The target is the transcription and mRNA export factor SUS1 from Pneumocystis.

Target sequence: MSVPGETIVNLRAQVNQKLVESGAYERISSHLAKRLHECGWYSDMKDHTLFKVRHQEKPNFEALVKEIEPKGLATVPEDLKTEVLGMIRKFLEEVVTVDDVDNC

Starting binder sequence: NKKERMRRIERLEELHADYLVLGLQALILKPPFNEVIPSDAVEKKAQKIYNKHKKQFNETIEEIAELKAQQ

Structure prediction before any mutation:
């Protein structure tokens, strides 16, 4: 007798644990940061944000992040999104393959 | 004296801009990953990085306010 709902939840928990333990999040995050700098996104966002910082009377971190967020999300290059998704898929394939190699 | 204070204010303002963009950058990974990677691990890591930069930002608020008040 199988319990499909519990199997899916257990797989999700295993992927979460392996993502953190394997360092994949760090590798993907570092790659994204590097590419955002290389394509000019970071410099453009910093210039935009610096203008807002200089004209703020009561700076608030969360409020300012929400203010720059629409522009930041809209200006991420689509080819970079595709590249990052490819890195995620490669990681998931490695996780599934490793789990298939059980002691049988 | 006065030039030194203005330069220090400018550096702190640039640091604030860096902390804000780095905080936003940490959040970018959340939306593209919610459909593919389970969100709990991404959210926890992203929130930790976001909070780190929030703390760095907040630690310098009083210093910049004091420097501006010395004008």
């Amino acid at each position: 007798m199988s319990v499909p709902g519990e199997t899916i939840v257990n797989l999700r928990a295993q992927v979460n644990q392996k993502l953190v333990e394997s360092g994949a999040y760090e590798r993907i995050s570092s790659h994204l940061a590097k590419r955002l700098h290389e394509c000019g996104w970071y410099s453009d966002m910093k210039d935009h944000t610096l203008f807002k910082v200089r004209h703020q009377e009561k700076p608030n971190f969360e409020a300012l992040v929400k203010e720059i967020e629409p522009k930041g999300l809209a200006t991420v290059p689509e080819d970079l999104k595709t590249e990052v998704l490819g890195m995620i898929r490669k990681f998931l394939e490695e996780v599934v393959t490793v789990d298939d190699v059980d002691n049988c | 004296n006065k030039k030194e204070r203005m330069r220090r204010i400018e550096r702190l303002e640039e640091l604030h801009a860096d902390y804000l963009v780095l905080g936003l950058q940490a959040l970018i990974l959340k939306p593209p990953f919610n459909e593919v990677i389970p969100s709990d691990a991404v959210e926890k890591k992203a929130q930790k990085i976001y909070n780190k930069h929030k703390k760095q930002f907040n630690e310098t608020i009083e210093e910049i306010a004091e420097l501006k008040a010395q004008q």

Every structure here is modelled, and every effect on binding is predicted rather than measured.

Q: What do V21I, L24K and K68I do to the starting binder?

A: Predicted affinity falls sharply, and the binder docks differently. Binder V21 and L24, in helix 1, both leave target W41, while I68 finds target V96. Placing lysine's charge against a largely hydrophobic patch is a plausible cause, though no mutation is isolated.

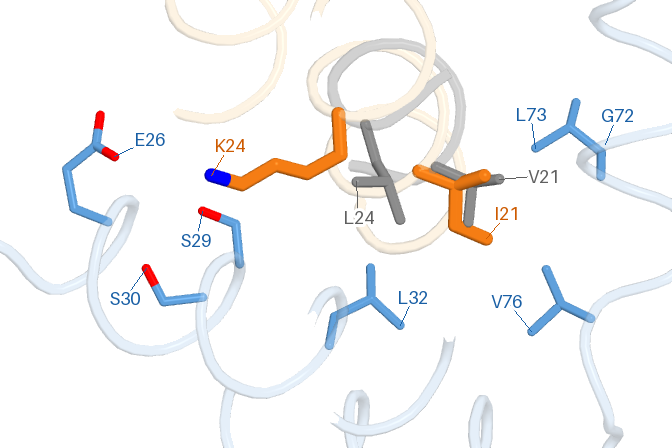
V21I and L24K near target S29, L73 and V76, with the parent overlaid on the mutant's pose (old side chains gray, new orange, target residues blue). Each close-up shows one of several predicted models, with close polar atoms joined by dashes; the text follows the consensus of the predictions, so the two can differ.

Q: What does F57W do in helix 2?

A: Predicted affinity holds steady. Tryptophan keeps target P59, F61 and L64 and adds V53 and N60, but binder H16 and H53 lose their contacts, perhaps offsetting the gain. The starting binder remains the parent.

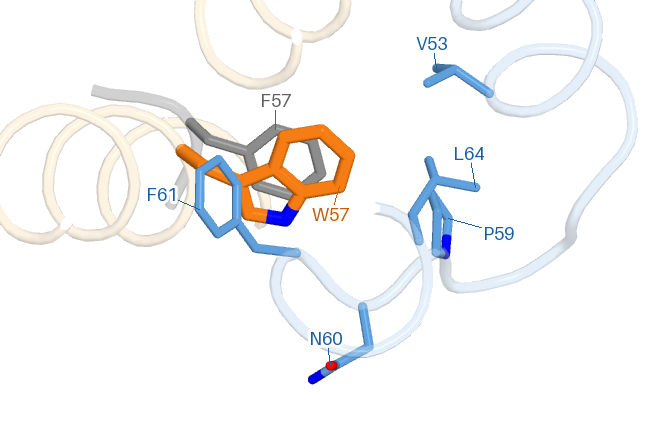
F57W beside target V53, P59 and F61.

Q: What follows from P32F?

A: Predicted affinity rises sharply. Proline has no lasting contact, whereas phenylalanine lies against target K81, V84 and L85. The ring probably covers unused hydrophobic surface, and removing proline may also steady helix 1. This mutant becomes the parent.

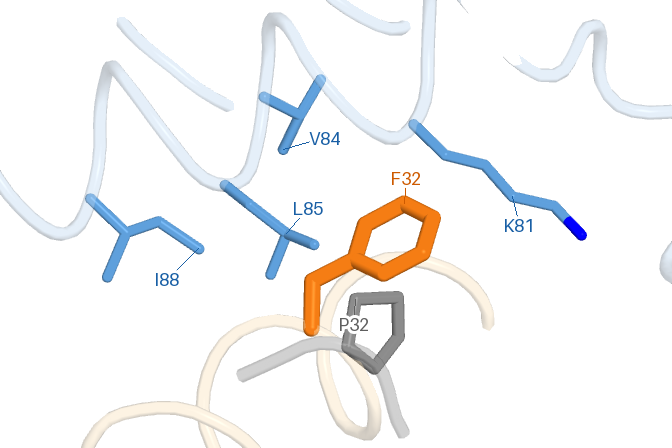
P32F beside target K81, V84 and L85.

Q: How do L22M, S39W and A41H fare together?

A: They bring a large fall in predicted affinity. Binder M22 still meets target Y42, but positions 39 and 41 lose their hydrogen bonds to target N16. The tryptophan instead meets target V15, L19, F91 and L92, and the histidine meets V20. Bulk around the binder's loop may disturb its fit despite the added packing.

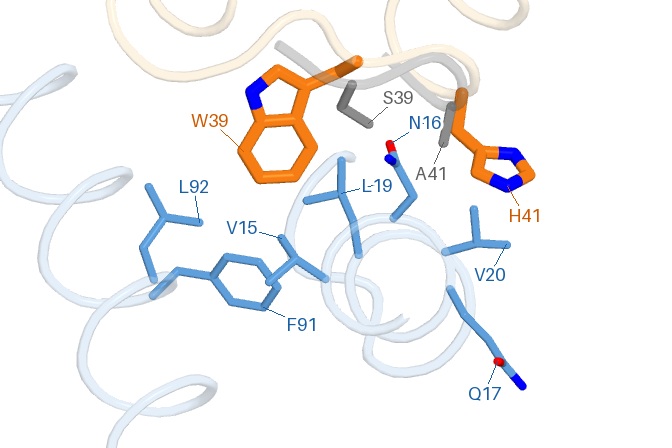
S39W and A41H near target N16, L19 and V20.

Q: What about Y19M, L24F and Y50Q?

A: Little changes in predicted affinity. Binder F24 keeps leucine's partners and adds target V65, G72 and L73, while binder Q50 gives up target V65. Position 19 only grazes target F61 either way. Gain and loss may cancel, and the parent stays.

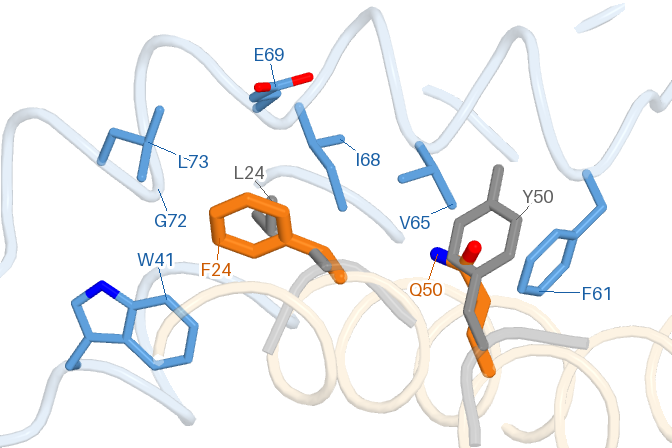
L24F and Y50Q near target W41, F61 and V65.

Q: What happens with E13L, V21I and Q25M?

A: Predicted affinity stays level. Binder position 13 loses its salt bridge to target R54, but binder E10 forms one, possibly compensating. Isoleucine keeps valine's partners, and methionine adds target W41 and Y42. None of these mutations is kept.

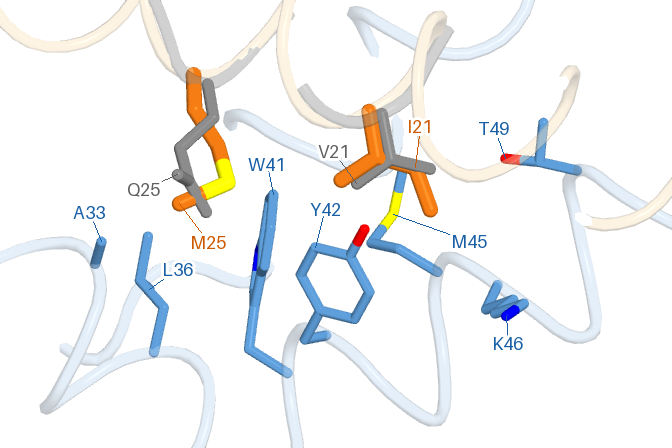
V21I and Q25M beside target L36, W41 and Y42.

Q: How does D40N compare with the parent?

A: Its predicted affinity is similar, and it is set aside. Aspartate only brushes target N16, while the asparagine residue makes a backbone hydrogen bond there, which need not depend on the side chain.

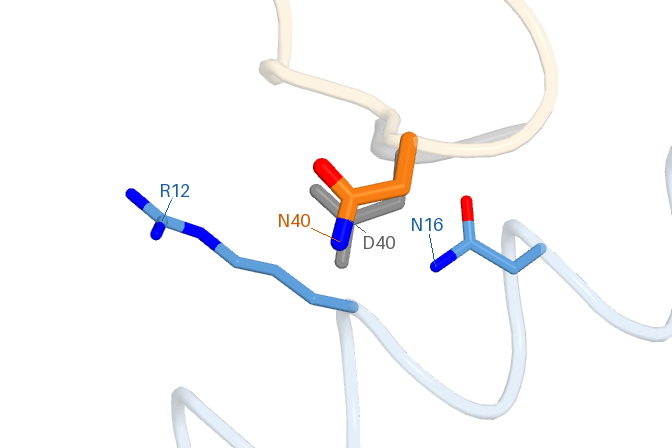
D40N near target R12 and N16.

Q: What results from D18N, F32V and S39P?

A: Predicted affinity falls steeply. Binder position 18 trades its salt bridge with target K46 for a hydrogen bond and loses its bond to target Y42. The smaller valine touches target L85 and I88 but misses K81 and V84. Proline gives up serine's hydrogen bond to target N16. Any of these losses could contribute.

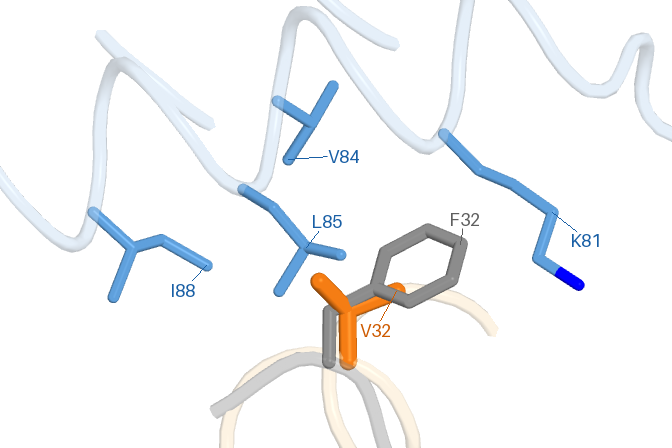
F32V with target K81, V84, L85 and I88.

Q: What is the effect of H16A, L20A and F32Y?

A: Predicted affinity rises, making this mutant the parent. Tyrosine keeps the ring against target K81, V84 and L85, and binder E35 gains a salt bridge to that lysine, which may help. Both alanines reduce contact: A16 scarcely reaches target V53, and A20 retains only target L64. No single mutation can take the credit.

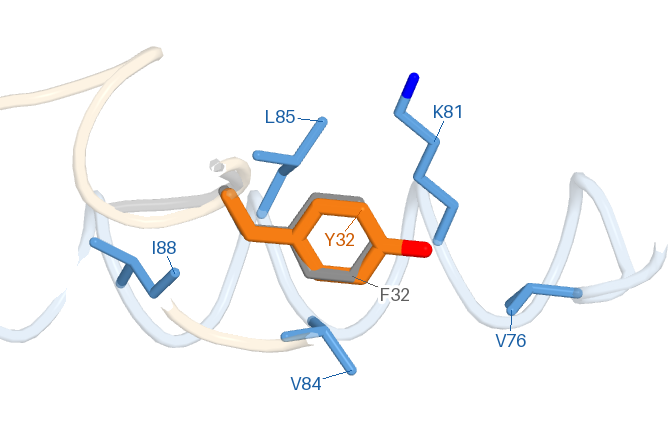
F32Y beside target V76, K81, V84 and L85.

Q: What does L29M do?

A: It leaves predicted affinity essentially unchanged and is not kept. Methionine, similarly sized and hydrophobic, meets target Y25, I28, S29 and L32 just as leucine does.

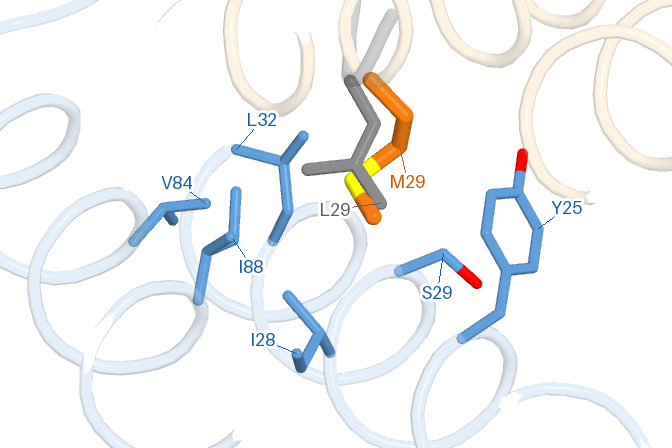
L29M beside target Y25, I28 and L32.

Q: And E14T?

A: Predicted affinity hardly moves. Glutamate rests on target L50, whereas threonine only skims target K46, L50 and R54, suggesting that this contact matters little. The parent stays.

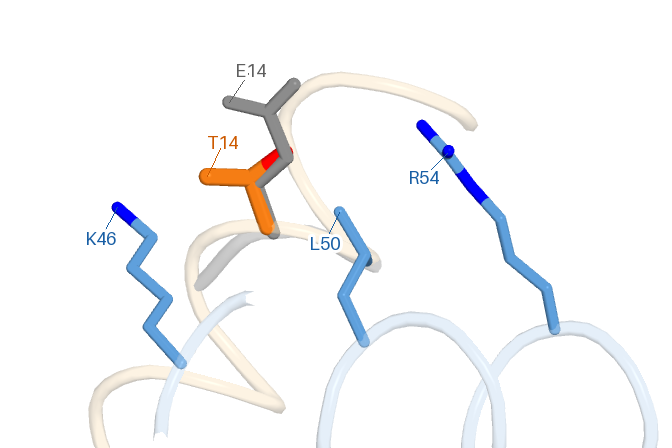
E14T near target K46, L50 and R54.

Q: How does a mutant with E13L, D40P and Q47K fare?

A: It roughly matches the parent in predicted affinity and does not replace it. Binder E10 again takes over the salt bridge to target R54. Proline loses the backbone hydrogen bond to target N16, and binder position 47 has no stable contact before or after.

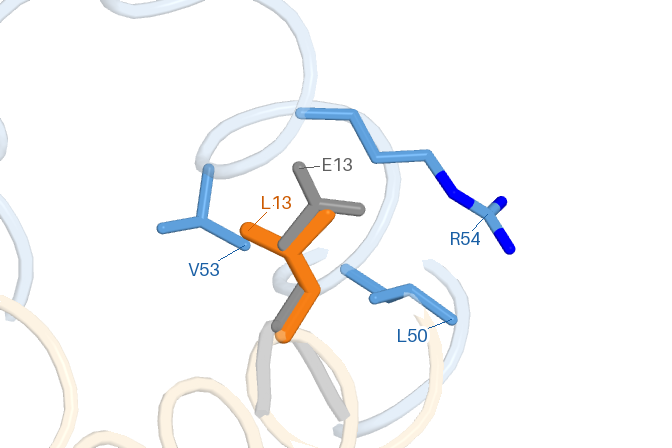
E13L near target L50, V53 and R54.

Q: What comes of L29I, A41I and K45Y?

A: Predicted affinity is about the same. Binder I29 loses target L32, and binder Y45 lacks lysine's salt bridge to target E26. Binder I41 exchanges a hydrogen bond to target N16 for packing against target L19 and V20. These trades may balance, and none is carried forward.

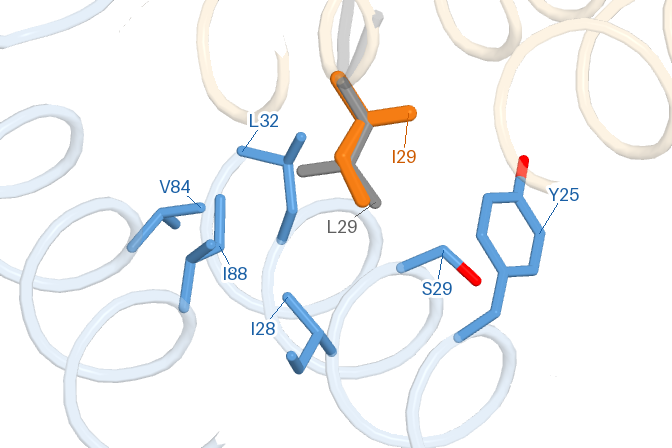
L29I with target Y25, I28, S29 and L32.

Q: What do E13A, L29V and F33N do?

A: Predicted affinity falls far, and the pose shifts. Binder position 13 loses its salt bridge, position 29 leaves the patch around target Y25, and position 33 releases target L19 and I88. Since earlier mutants tolerate replacing E13, the likelier cause is lost hydrophobic bulk at 29 and 33.

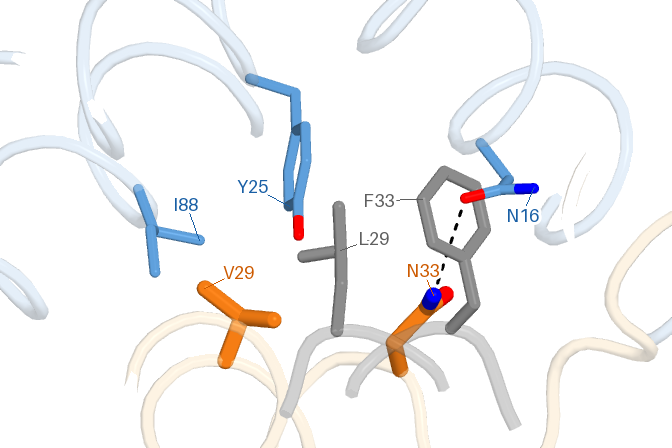
L29V and F33N near target N16, Y25 and I88, with the parent overlaid on the mutant's pose.

Q: What about L29I, E35K and I49E?

A: There is no clear change in predicted affinity, so the parent stays. Isoleucine here keeps all of leucine's partners, and binder position 49 remains marginal. Binder K35 still touches target L85 but loses the salt bridge to target K81, suggesting that this bridge is dispensable.

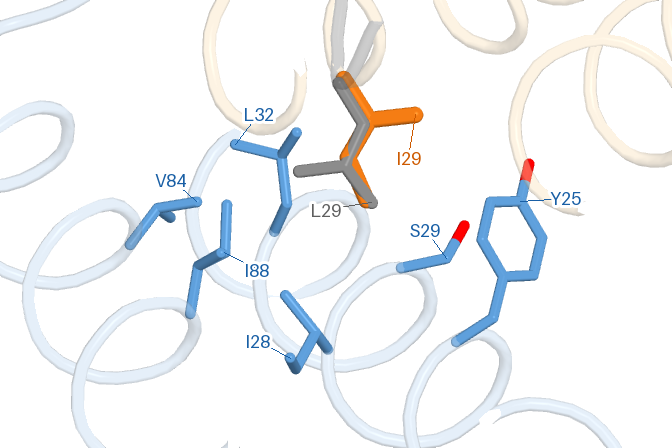
L29I beside target Y25, I28 and L32.

Q: What follows from Q25L, H53L and F57R?

A: Predicted affinity falls heavily. Binder position 25 moves from target A33 and L36 to W41 and Y42, and binder L53 hardly reaches target F61. Arginine still touches F61 and hydrogen-bonds to the backbone of target P59, but loses the ring's packing on P59, N60 and L64. Poorer coverage of this hydrophobic patch may explain the fall.

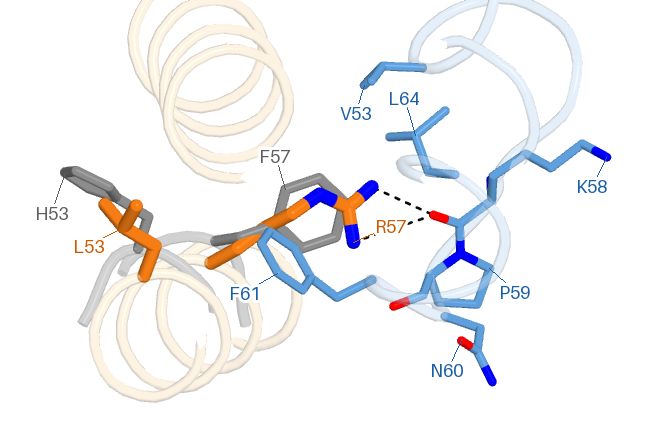
F57R and H53L near target P59, F61 and L64.

Q: How do A17D, Y32M and Y50R fare?

A: The fall in predicted affinity is large. Alanine sits against target T49 and L50; aspartate brings a charge there, probably at a cost that its hydrogen bonds to the target backbone cannot repay. Methionine loses target L85 and arginine loses target V65, so the blame may be shared.

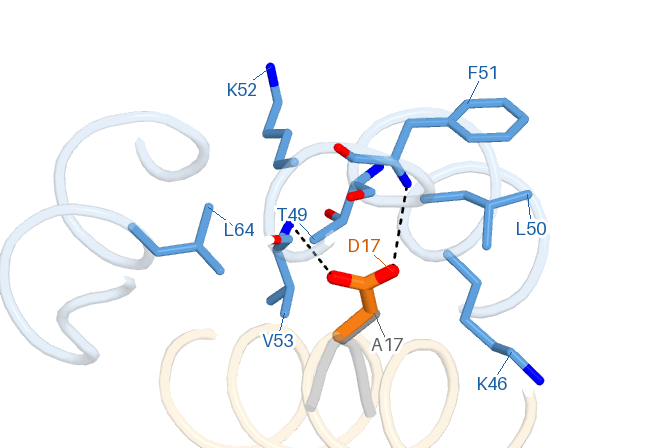
A17D near target T49, L50, F51 and V53.

The best design overall carries H16A, L20A and P32Y, and its predicted affinity is far above that of the start.

Final binder sequence: NKKERMRRIERLEELAADYAVLGLQALILKPYFNEVIPSDAVEKKAQKIYNKHKKQFNETIEEIAELKAQQ

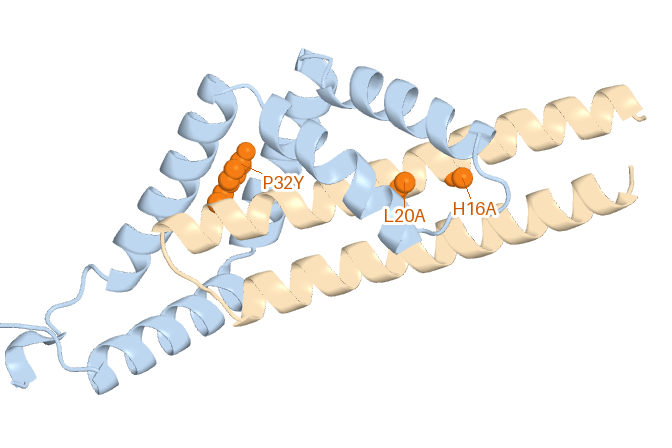
The final complex, with the target pale blue, the binder pale orange and the side chains that differ from the start as orange spheres.

For this target, the predictions favor an aromatic ring at binder position 32, against target K81, V84 and L85. The rest of helix 1 supplies a mostly hydrophobic face: small A17, aliphatic side chains at 21, 28 and 29, leucine or phenylalanine at 24, and F33. In helix 2, they favor an aromatic at 57 against target P59, F61 and L64. They also appear to favor binder D18 paired with target K46, and serine at 39 bonded to target N16, whereas the salt bridges from binder positions 13, 35 and 45 look replaceable. The changes to avoid, all inferred from combined mutations, are charge at 17, 24 or 57, loss of the rings at 32 or 33, and bulk at 39.